# Designing an antibody Fv against a Rhizobium DUF982 domain-containing protein

The target was a DUF982 domain-containing protein from Rhizobium: MIQQNRAGFEPLVLVVPGEQTYRRVASLRQAAEALLIAWPSDDGEEYMDAVKTCFDAMQGKLTAVEARAAFVRAAVEAGLPIIAMVASAGEIDSRGPERRFRR

The starting Fv, numbered sequentially along each chain, was: VH: QVQLVQSGAEVKKPGASVKVSCKASGYTFTDYFIHWVRQAPGQGLEWMGWIFPGDGETNYAQKFQGRVTMTRDTSISTAYMELSRLRSDDTAVYYCARIAVFNDPDDGNTGDYWGQGTLVTVSS VL: DIQMTQSPSSLSASVGDRVTITCRASQSVGSALNWYQQKPGKAPKLLIYAASNLDSGVPSRFSGSGSGTDFTLTISSLQPEDFATYYCQQLLSRPHTFGQGTKVEIK

Folding the sequences together gives this model.
């Protein structure tokens, strides 16, 4: 149950305002910390949904994948860019539009 | 495993400054917020602010804005809190902490960890 | 700032008693609430995170409930080692304020 919730949080990088500072978010804990401790506002509709969804995922009521999706919507609402990590060799098949950054 | 070790007690006069250190070990220092919380003798806990060591970003409670500076040195995994223009009502134990919003029992890196506290006494 | 008000400020109870401590927020904090235990001369220790989740290694006699503005910490059967001061903390908004504390004394 807990393992299932954690396994679904694919890593992302949040670009923090000001200088191009990058903050890695790769777990429910890191998402919750970004939302609760360091988010630029605390009253957006997507922000509130992401907070609730992260807590529901911590309790096993939702998956980490669902919490991550809610987190991304909150970042878009707040104007915070997100960079998704792309698998190198053996790239996982992806059929939808997505933003990818390589090093 | 995770450990936060603070500098020793200090006695200061009003008007001086104090700088308390908090050395972290057992985890990736740059990945977790460090909070500073103080407690006056016989009183409750008071949140002062945080620093994110990965980028140096800080946020201070308005009460301390202008008097507190939180910094870090990532080469020695150490956070610092400096409080200036000390008054007698700044006498307190100062804690550094990794405050948990989530704790996974199967991952020790998600837990709540506090330093041992640093007593700062401000007296004439 | 979100104000956190605990009740009672102190209480005395006997071993085996059920103890209830409340924490009220001046505005909703959802489930973003932690409970801590602090013994004299020691740093606080997390008991409950996210209003109702027991931290690892905390005895099952401790439980948390509530959401929004009203929260409760319950000790189902008080033990001698539970003599301490208990604090709630909200984590939704900065500053991340604490309640003023509840001192539990064992008769």
């Amino acid at each position: 149950m807990i393992q299932q919730n954690r396994a679904g949080f694919e890593p992302l990088v949040l670009v923090v305002p000001g200088e191009q500072t990058y903050r890695r978010v790769a777990s429910l804990r890191q998402a919750a910390e970004a939302l609760l401790i360091a988010w630029p506002s605390d009253d957006g509709e997507e922000y509130m949904d992401a907070v609730k969804t992260c807590f529901d995922a911590m309790q096993g009521k939702l998956t980490a994948v669902e919490a991550r999706a809610a987190f991304v919507r909150a970042a878009v609402e707040a104007g915070l860019p997100i960079i998704a990590m792309v698998a190198s060799a053996g790239e996982i098949d992806s059929r939808g539009p997505e933003r990818r950054f390589r090093r | 495993q995770v450990q936060l070790v603070q500098s020793g007690a200090e006695v200061k006069k009003p008007g001086a400054s104090v700088k308390v250190s908090c050395k972290a070990s057992g985890y990736t220092f740059t990945d977790y917020f460090i909070h500073w919380v103080r407690q006056a003798p016989g009183q409750g806990l008071e949140w002062m602010g945080w620093i994110f060591p990965g980028d140096g970003e800080t946020n201070y409670a308005q009460k301390f804005q202008g008097r507190v500076t939180m910094t870090r040195d990532t080469s020695i995994s150490t956070a610092y809190m400096e409080l200036s223009r000390l008054r007698s009502d700044d006498t307190a134990v100062y804690y550094c902490a990794r405050i948990a919003v989530f704790n996974d029992p199967d991952d020790g890196n998600t837990g709540d960890y506090w330093g041992q506290g640093t007593l700062v006494t401000v007296s004439s | 700032d979100i104000q956190m008000t605990q009740s009672p400020s102190s209480l005395s109870a006997s071993v085996g008693d059920r103890v209830t401590i409340t924490c009220r927020a001046s505005q909703s904090v959802g489930s973003a609430l932690n409970w801590y235990q602090q013994k004299p001369g020691k740093a606080p220790k997390l008991l409950i995170y996210a209003a109702s989740n027991l931290d690892s290694g905390v005895p099952s006699r401790f439980s948390g409930s509530g959401s929004g503005t009203d929260f409760t910490l319950t000790i189902s059967s008080l033990q001698p080692e539970d003599f301490a001061t208990y604090y709630c903390q909200q984590l939704l908004s900065r500053p991340h304020t604490f309640g003023q504390g509840t001192k539990v004394e064992i008769k």

Every structure and every effect on binding described here came from computation, not experiment.

## The heavy loops and their light-chain neighbours

The first variant carried heavy D31R/Y32F/F33D. Heavy D31 had grazed target E33, Y32 had rested on target R29, and F33 had covered target R23, E33, I37 and A38. Predicted binding was sharply reduced, and no reliable pose emerged. Putting a carboxylate beside target I37 and E33 was a plausible cause, though not an isolated one. The starting design remained the current lead.

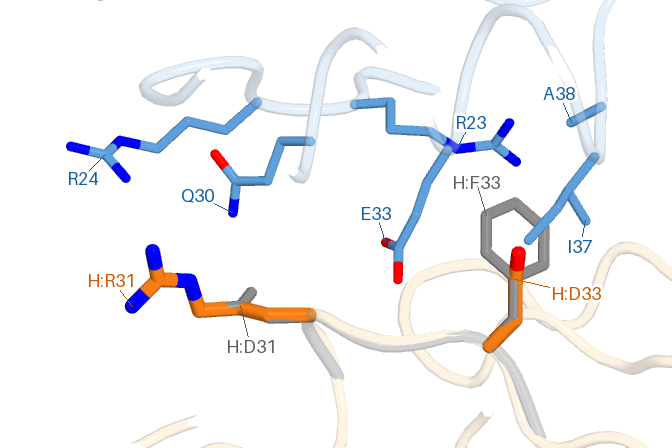
Heavy D31R/F33D overlaid on the earlier pose near target R23, E33, I37 and A38, with old side chains gray, new ones orange and target residues blue. Throughout, dashed lines are the polar contacts of just the one model drawn; some don't hold up in repeat predictions, and the text doesn't count them.

Heavy N109E changed a residue with no lasting target contact. Computationally, this variant bound comparably to the current lead and was not kept. The glutamate found no partner either. Heavy F102 gained target F55, perhaps offsetting the loss of heavy D104's salt bridge to target R6 and heavy T110's contact with target R29.

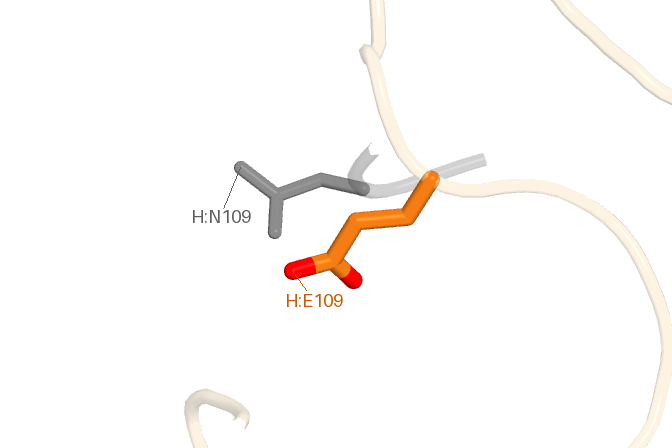
Heavy N109E, with no target residue close enough to draw.

Heavy H35Y/F52I/T110N replaced residues that had touched target I37, R23 and R29, respectively. The edits weakened the predicted association and were dropped. The pose was too uncertain to show which one mattered.

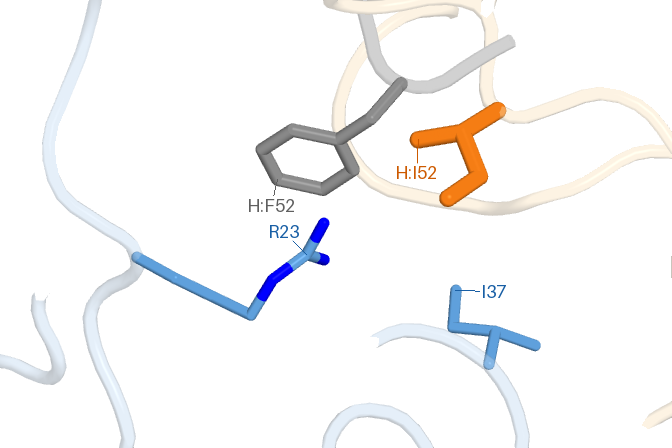
Heavy F52I beside target R23 and I37.

Next came heavy D55T with light H96F. The aspartate had touched target T21 and formed a salt bridge with R23, while the histidine had leaned on target I37. This variant fell far short of the current lead in the prediction, with no dependable pose. Losing the charge pair may have contributed.

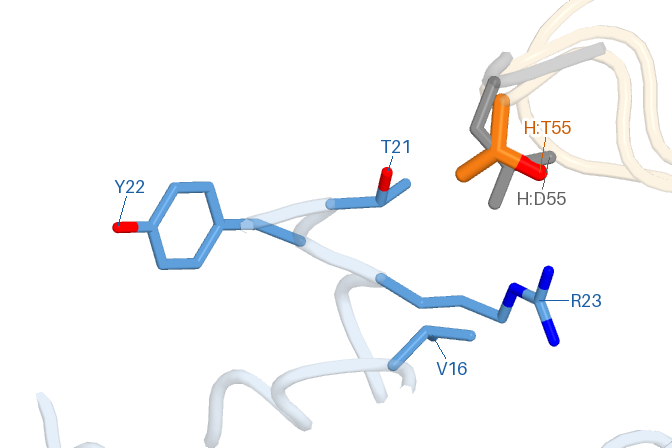
Heavy D55T overlaid on the earlier pose near target T21, Y22 and R23.

Heavy I99D and light A32M altered residues that had brushed target I37 and L36, respectively. Modelled binding was greatly reduced, and the Fv could not be placed reliably. A charge near these nonpolar side chains, or crowding by methionine, could have been responsible.

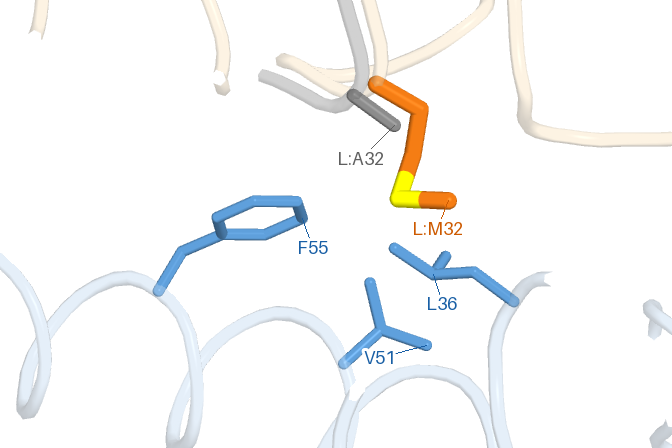
Light A32M overlaid on the earlier pose near target L36, V51 and F55.

Another variant combined heavy F52Y with light R94Y/H96M. Heavy F52 had lain against target R23 and light H96 against target I37, while light R94 had touched target A38 and hydrogen-bonded to the backbone of I37 and W39. Computationally, it bound far less favorably than the current lead. No trustworthy pose remained, so the loss of arginine's hydrogen bonds was only one suspect.

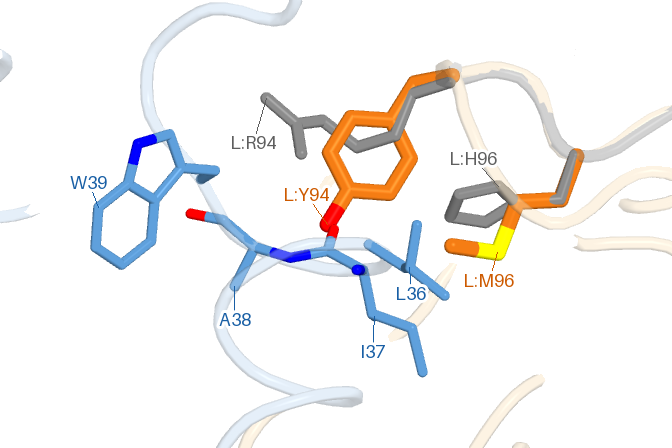
Light R94Y/H96M overlaid on the earlier pose near target L36, I37, A38 and W39.

Heavy D104G removed a side chain that had formed a salt bridge with target R6. This edit alone greatly weakened the predicted association and left the pose unresolved. Glycine may have loosened the loop as well as removing the charge. The starting design was still the current lead.

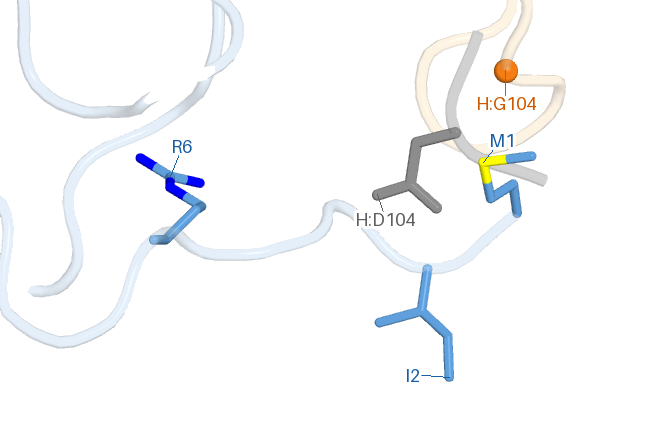
Heavy D104G with target M1, I2 and R6.

## The helical face and the backbone around target I37

Light G30I added a side chain where glycine had made no lasting contact. The variant outperformed the current lead in the prediction and replaced it. Isoleucine settled against target M48, V51 and K52, probably burying nonpolar helix surface that glycine could not reach. Elsewhere, heavy D104 gained hydrogen bonds to the backbone of target L28 and R29, heavy F102 reached target C54, and heavy T110 lost target R29.

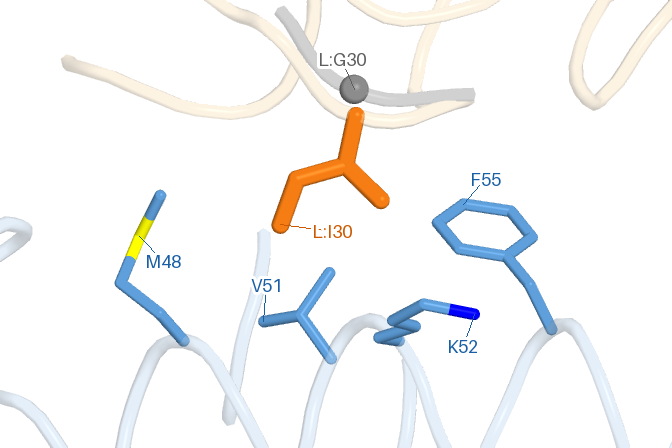
Light G30I beside target M48, V51, K52 and F55.

Light R94L replaced the arginine that had bonded to the backbone of target I37 and W39. Predicted binding was reduced, so arginine stayed. Leucine only skimmed target I37, and heavy D104 lost its backbone bonds too. The likely reason was that leucine's side chain cannot donate hydrogen bonds.

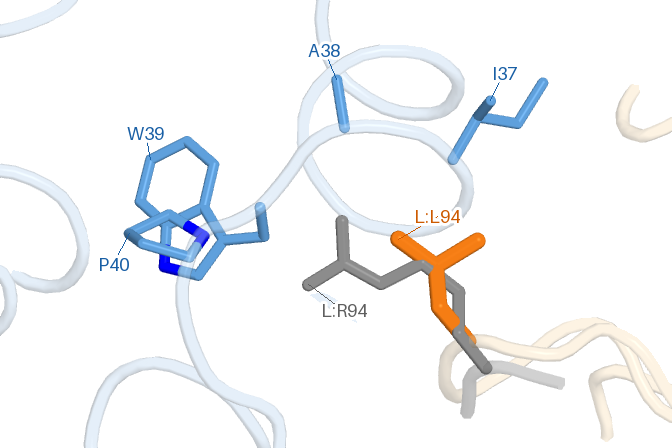
Light R94L beside target I37, A38, W39 and P40.

Heavy F102I came with light S31K. The phenylalanine had sat among target L28, R29, A32, C54, F55 and M58, and the serine had touched target F55. Computationally, the pair bound more favorably, and this variant became the current lead. Isoleucine kept all those partners except C54, and lysine still met F55. A smaller, branched side chain may have fitted better, but the contacts did not explain the gain or assign it to either edit.

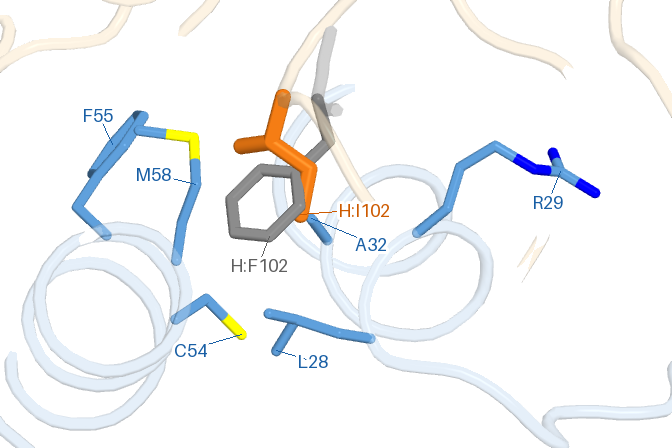
Heavy F102I among target L28, R29, A32, C54, F55 and M58.

Heavy G56S/I102L was paired with light H96R. Heavy G56 had lacked a steady partner, heavy I102 had filled the patch just described, and light H96 had by then only grazed target L36 and I37. The edits greatly weakened the modelled association and were discarded. The pose shifted, leucine held only target R29 and M58, and heavy Y32, F33 and H35 each lost contact with a target residue. New polar links, including one from light R96 to the backbone of target L36, apparently could not repay the lost packing.

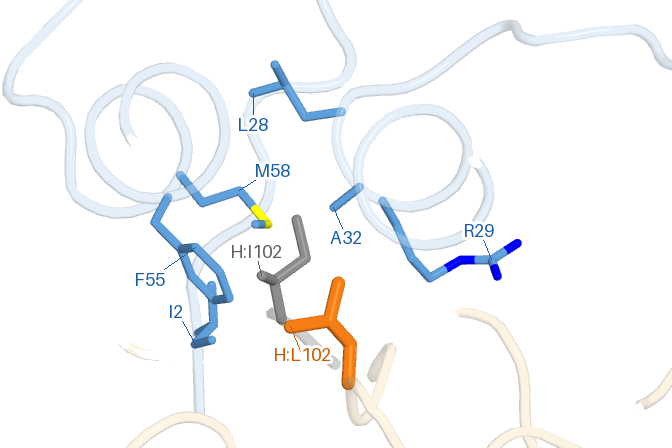
Heavy I102L among target L28, R29, A32, F55 and M58.

## The target's arginines and neighbouring nonpolar patches

Heavy D55Q/D107Q neutralized two aspartates. Heavy D55 had paired with target R23, while heavy D107 had paired with target R29 and hydrogen-bonded to S27. The variant underperformed the current lead in the prediction and was set aside. Heavy Q55 kept a contact with target T21 and bonded to the backbone of Y22, but heavy Q107 hardly reached the target, and heavy D104 lost its backbone bonds. Glutamine probably could not make up for the missing salt bridges.

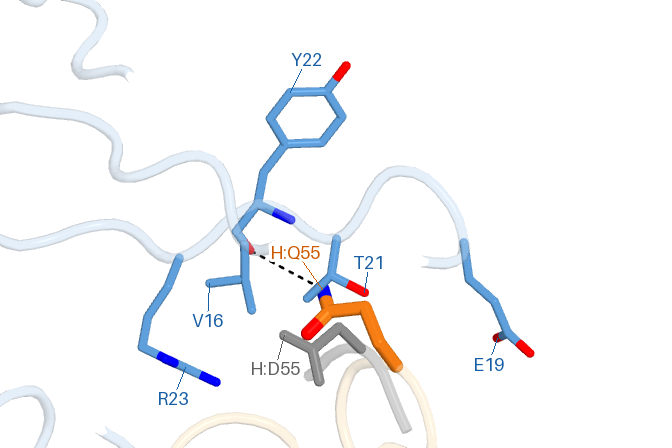
Heavy D55Q beside target T21, Y22 and R23.

Heavy D31N and light N53H/L91R changed residues with only glancing contacts: heavy D31 with target R29 and E33, light N53 with target M58, and light L91 with target L36 and I37. Predicted binding fell steeply, with no reliable pose, and the current lead stood. Arginine beside a nonpolar patch was one possible cause.

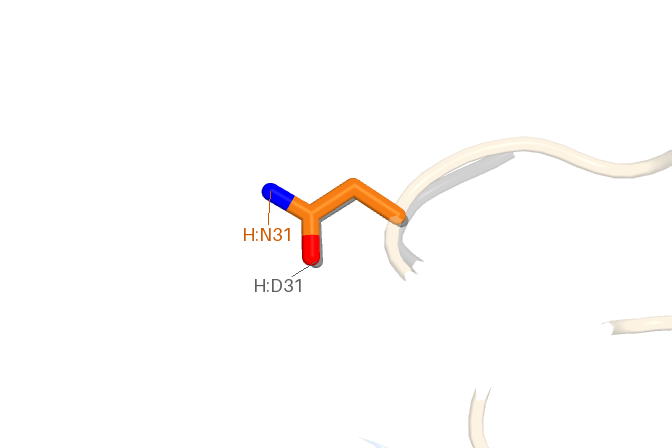
Heavy D31N overlaid on the earlier pose, with no target residue near enough to draw.

Then came light D55E/L92F/H96F. Light D55 had lacked a stable contact, L92 had touched target Y47 and V51 and bonded to Y47 through its own backbone, and H96 had brushed target L36 and I37. Computationally, this variant bound more favorably and became the current lead. Light F92 lay against target Y47 and M48, light F96 met target I37, and light E55 remained unengaged. Aromatic packing probably helped, though no edit was tested alone. Light H96F had also accompanied heavy D55T, which cast more suspicion on that heavy edit, although the backgrounds differed.

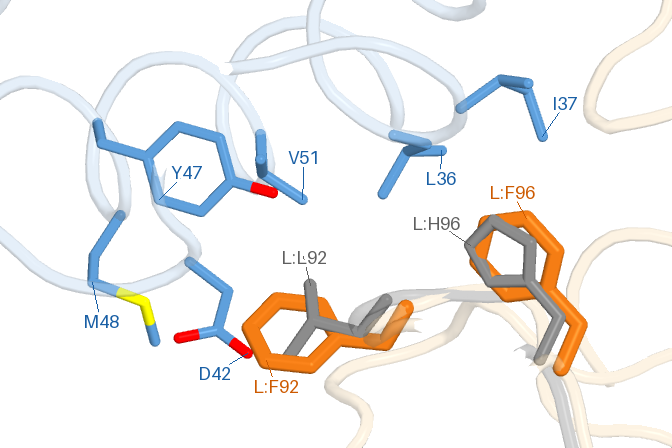
Light L92F/H96F near target L36, I37, Y47, M48 and V51.

Heavy A100P changed a loop residue with no persistent target contact. It left the predicted association essentially unaltered and was not kept. Proline also stayed clear of the target, and the loop seemed to tolerate it.

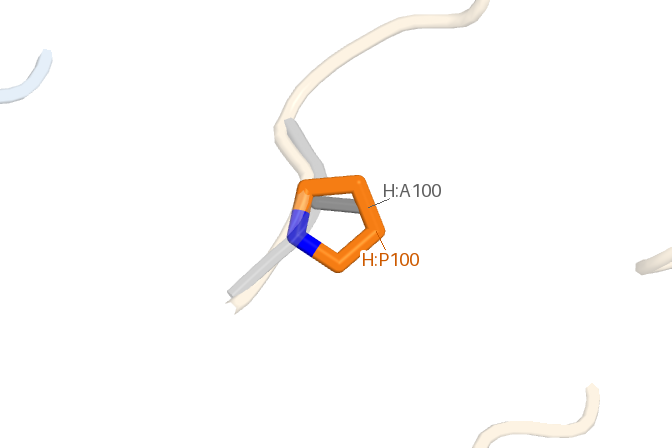
Heavy A100P, with no target residue within drawing range.

Heavy Y32K/F52G/D104Y replaced the rings resting on target R29 and R23, along with the aspartate bonded to the backbone of target L28 and R29. In the prediction, the variant badly underperformed the current lead and gave no credible pose. Lost packing, lost hydrogen bonds and lysine facing arginine could all have contributed.

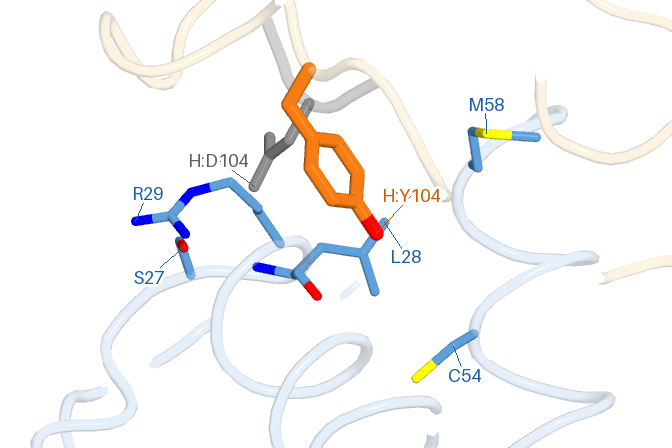
Heavy D104Y overlaid on the earlier pose near target S27, L28 and R29.

## The whole interface

The best design carried heavy F102I and light G30I/S31K/D55E/L92F/H96F: VH: QVQLVQSGAEVKKPGASVKVSCKASGYTFTDYFIHWVRQAPGQGLEWMGWIFPGDGETNYAQKFQGRVTMTRDTSISTAYMELSRLRSDDTAVYYCARIAVINDPDDGNTGDYWGQGTLVTVSS VL: DIQMTQSPSSLSASVGDRVTITCRASQSVIKALNWYQQKPGKAPKLLIYAASNLESGVPSRFSGSGSGTDFTLTISSLQPEDFATYYCQQLFSRPFTFGQGTKVEIK

It was predicted to bind far better than the start, with moderate confidence in its interface.

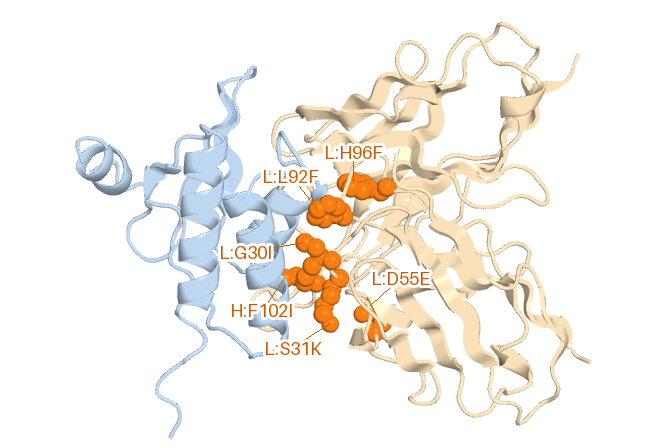
The final complex, with the target pale blue, the binder pale orange and side chains that differ from the start as orange spheres.

So what did this target want? The predictions favored nonpolar cover for its helices: light I30 on target M48, V51 and F55, light F92 on target Y47 and M48, and heavy I102 among target L28, A32, F55 and M58. Of these, only light I30 was shown to help by itself. Target I37 was enclosed by heavy F33, H35, W50 and V101 and light F96.

Around that packing, the predictions favored acids at heavy 55 and 57 facing target R23 and at heavy 107 facing target R29, with heavy D104 and light R94 hydrogen-bonding to the target backbone. They argued against removing those last two side chains. Less directly, because the edits came in groups, they also argued against neutralizing the salt bridges, shrinking heavy F52, or adding charges to the packing around target L36 and I37.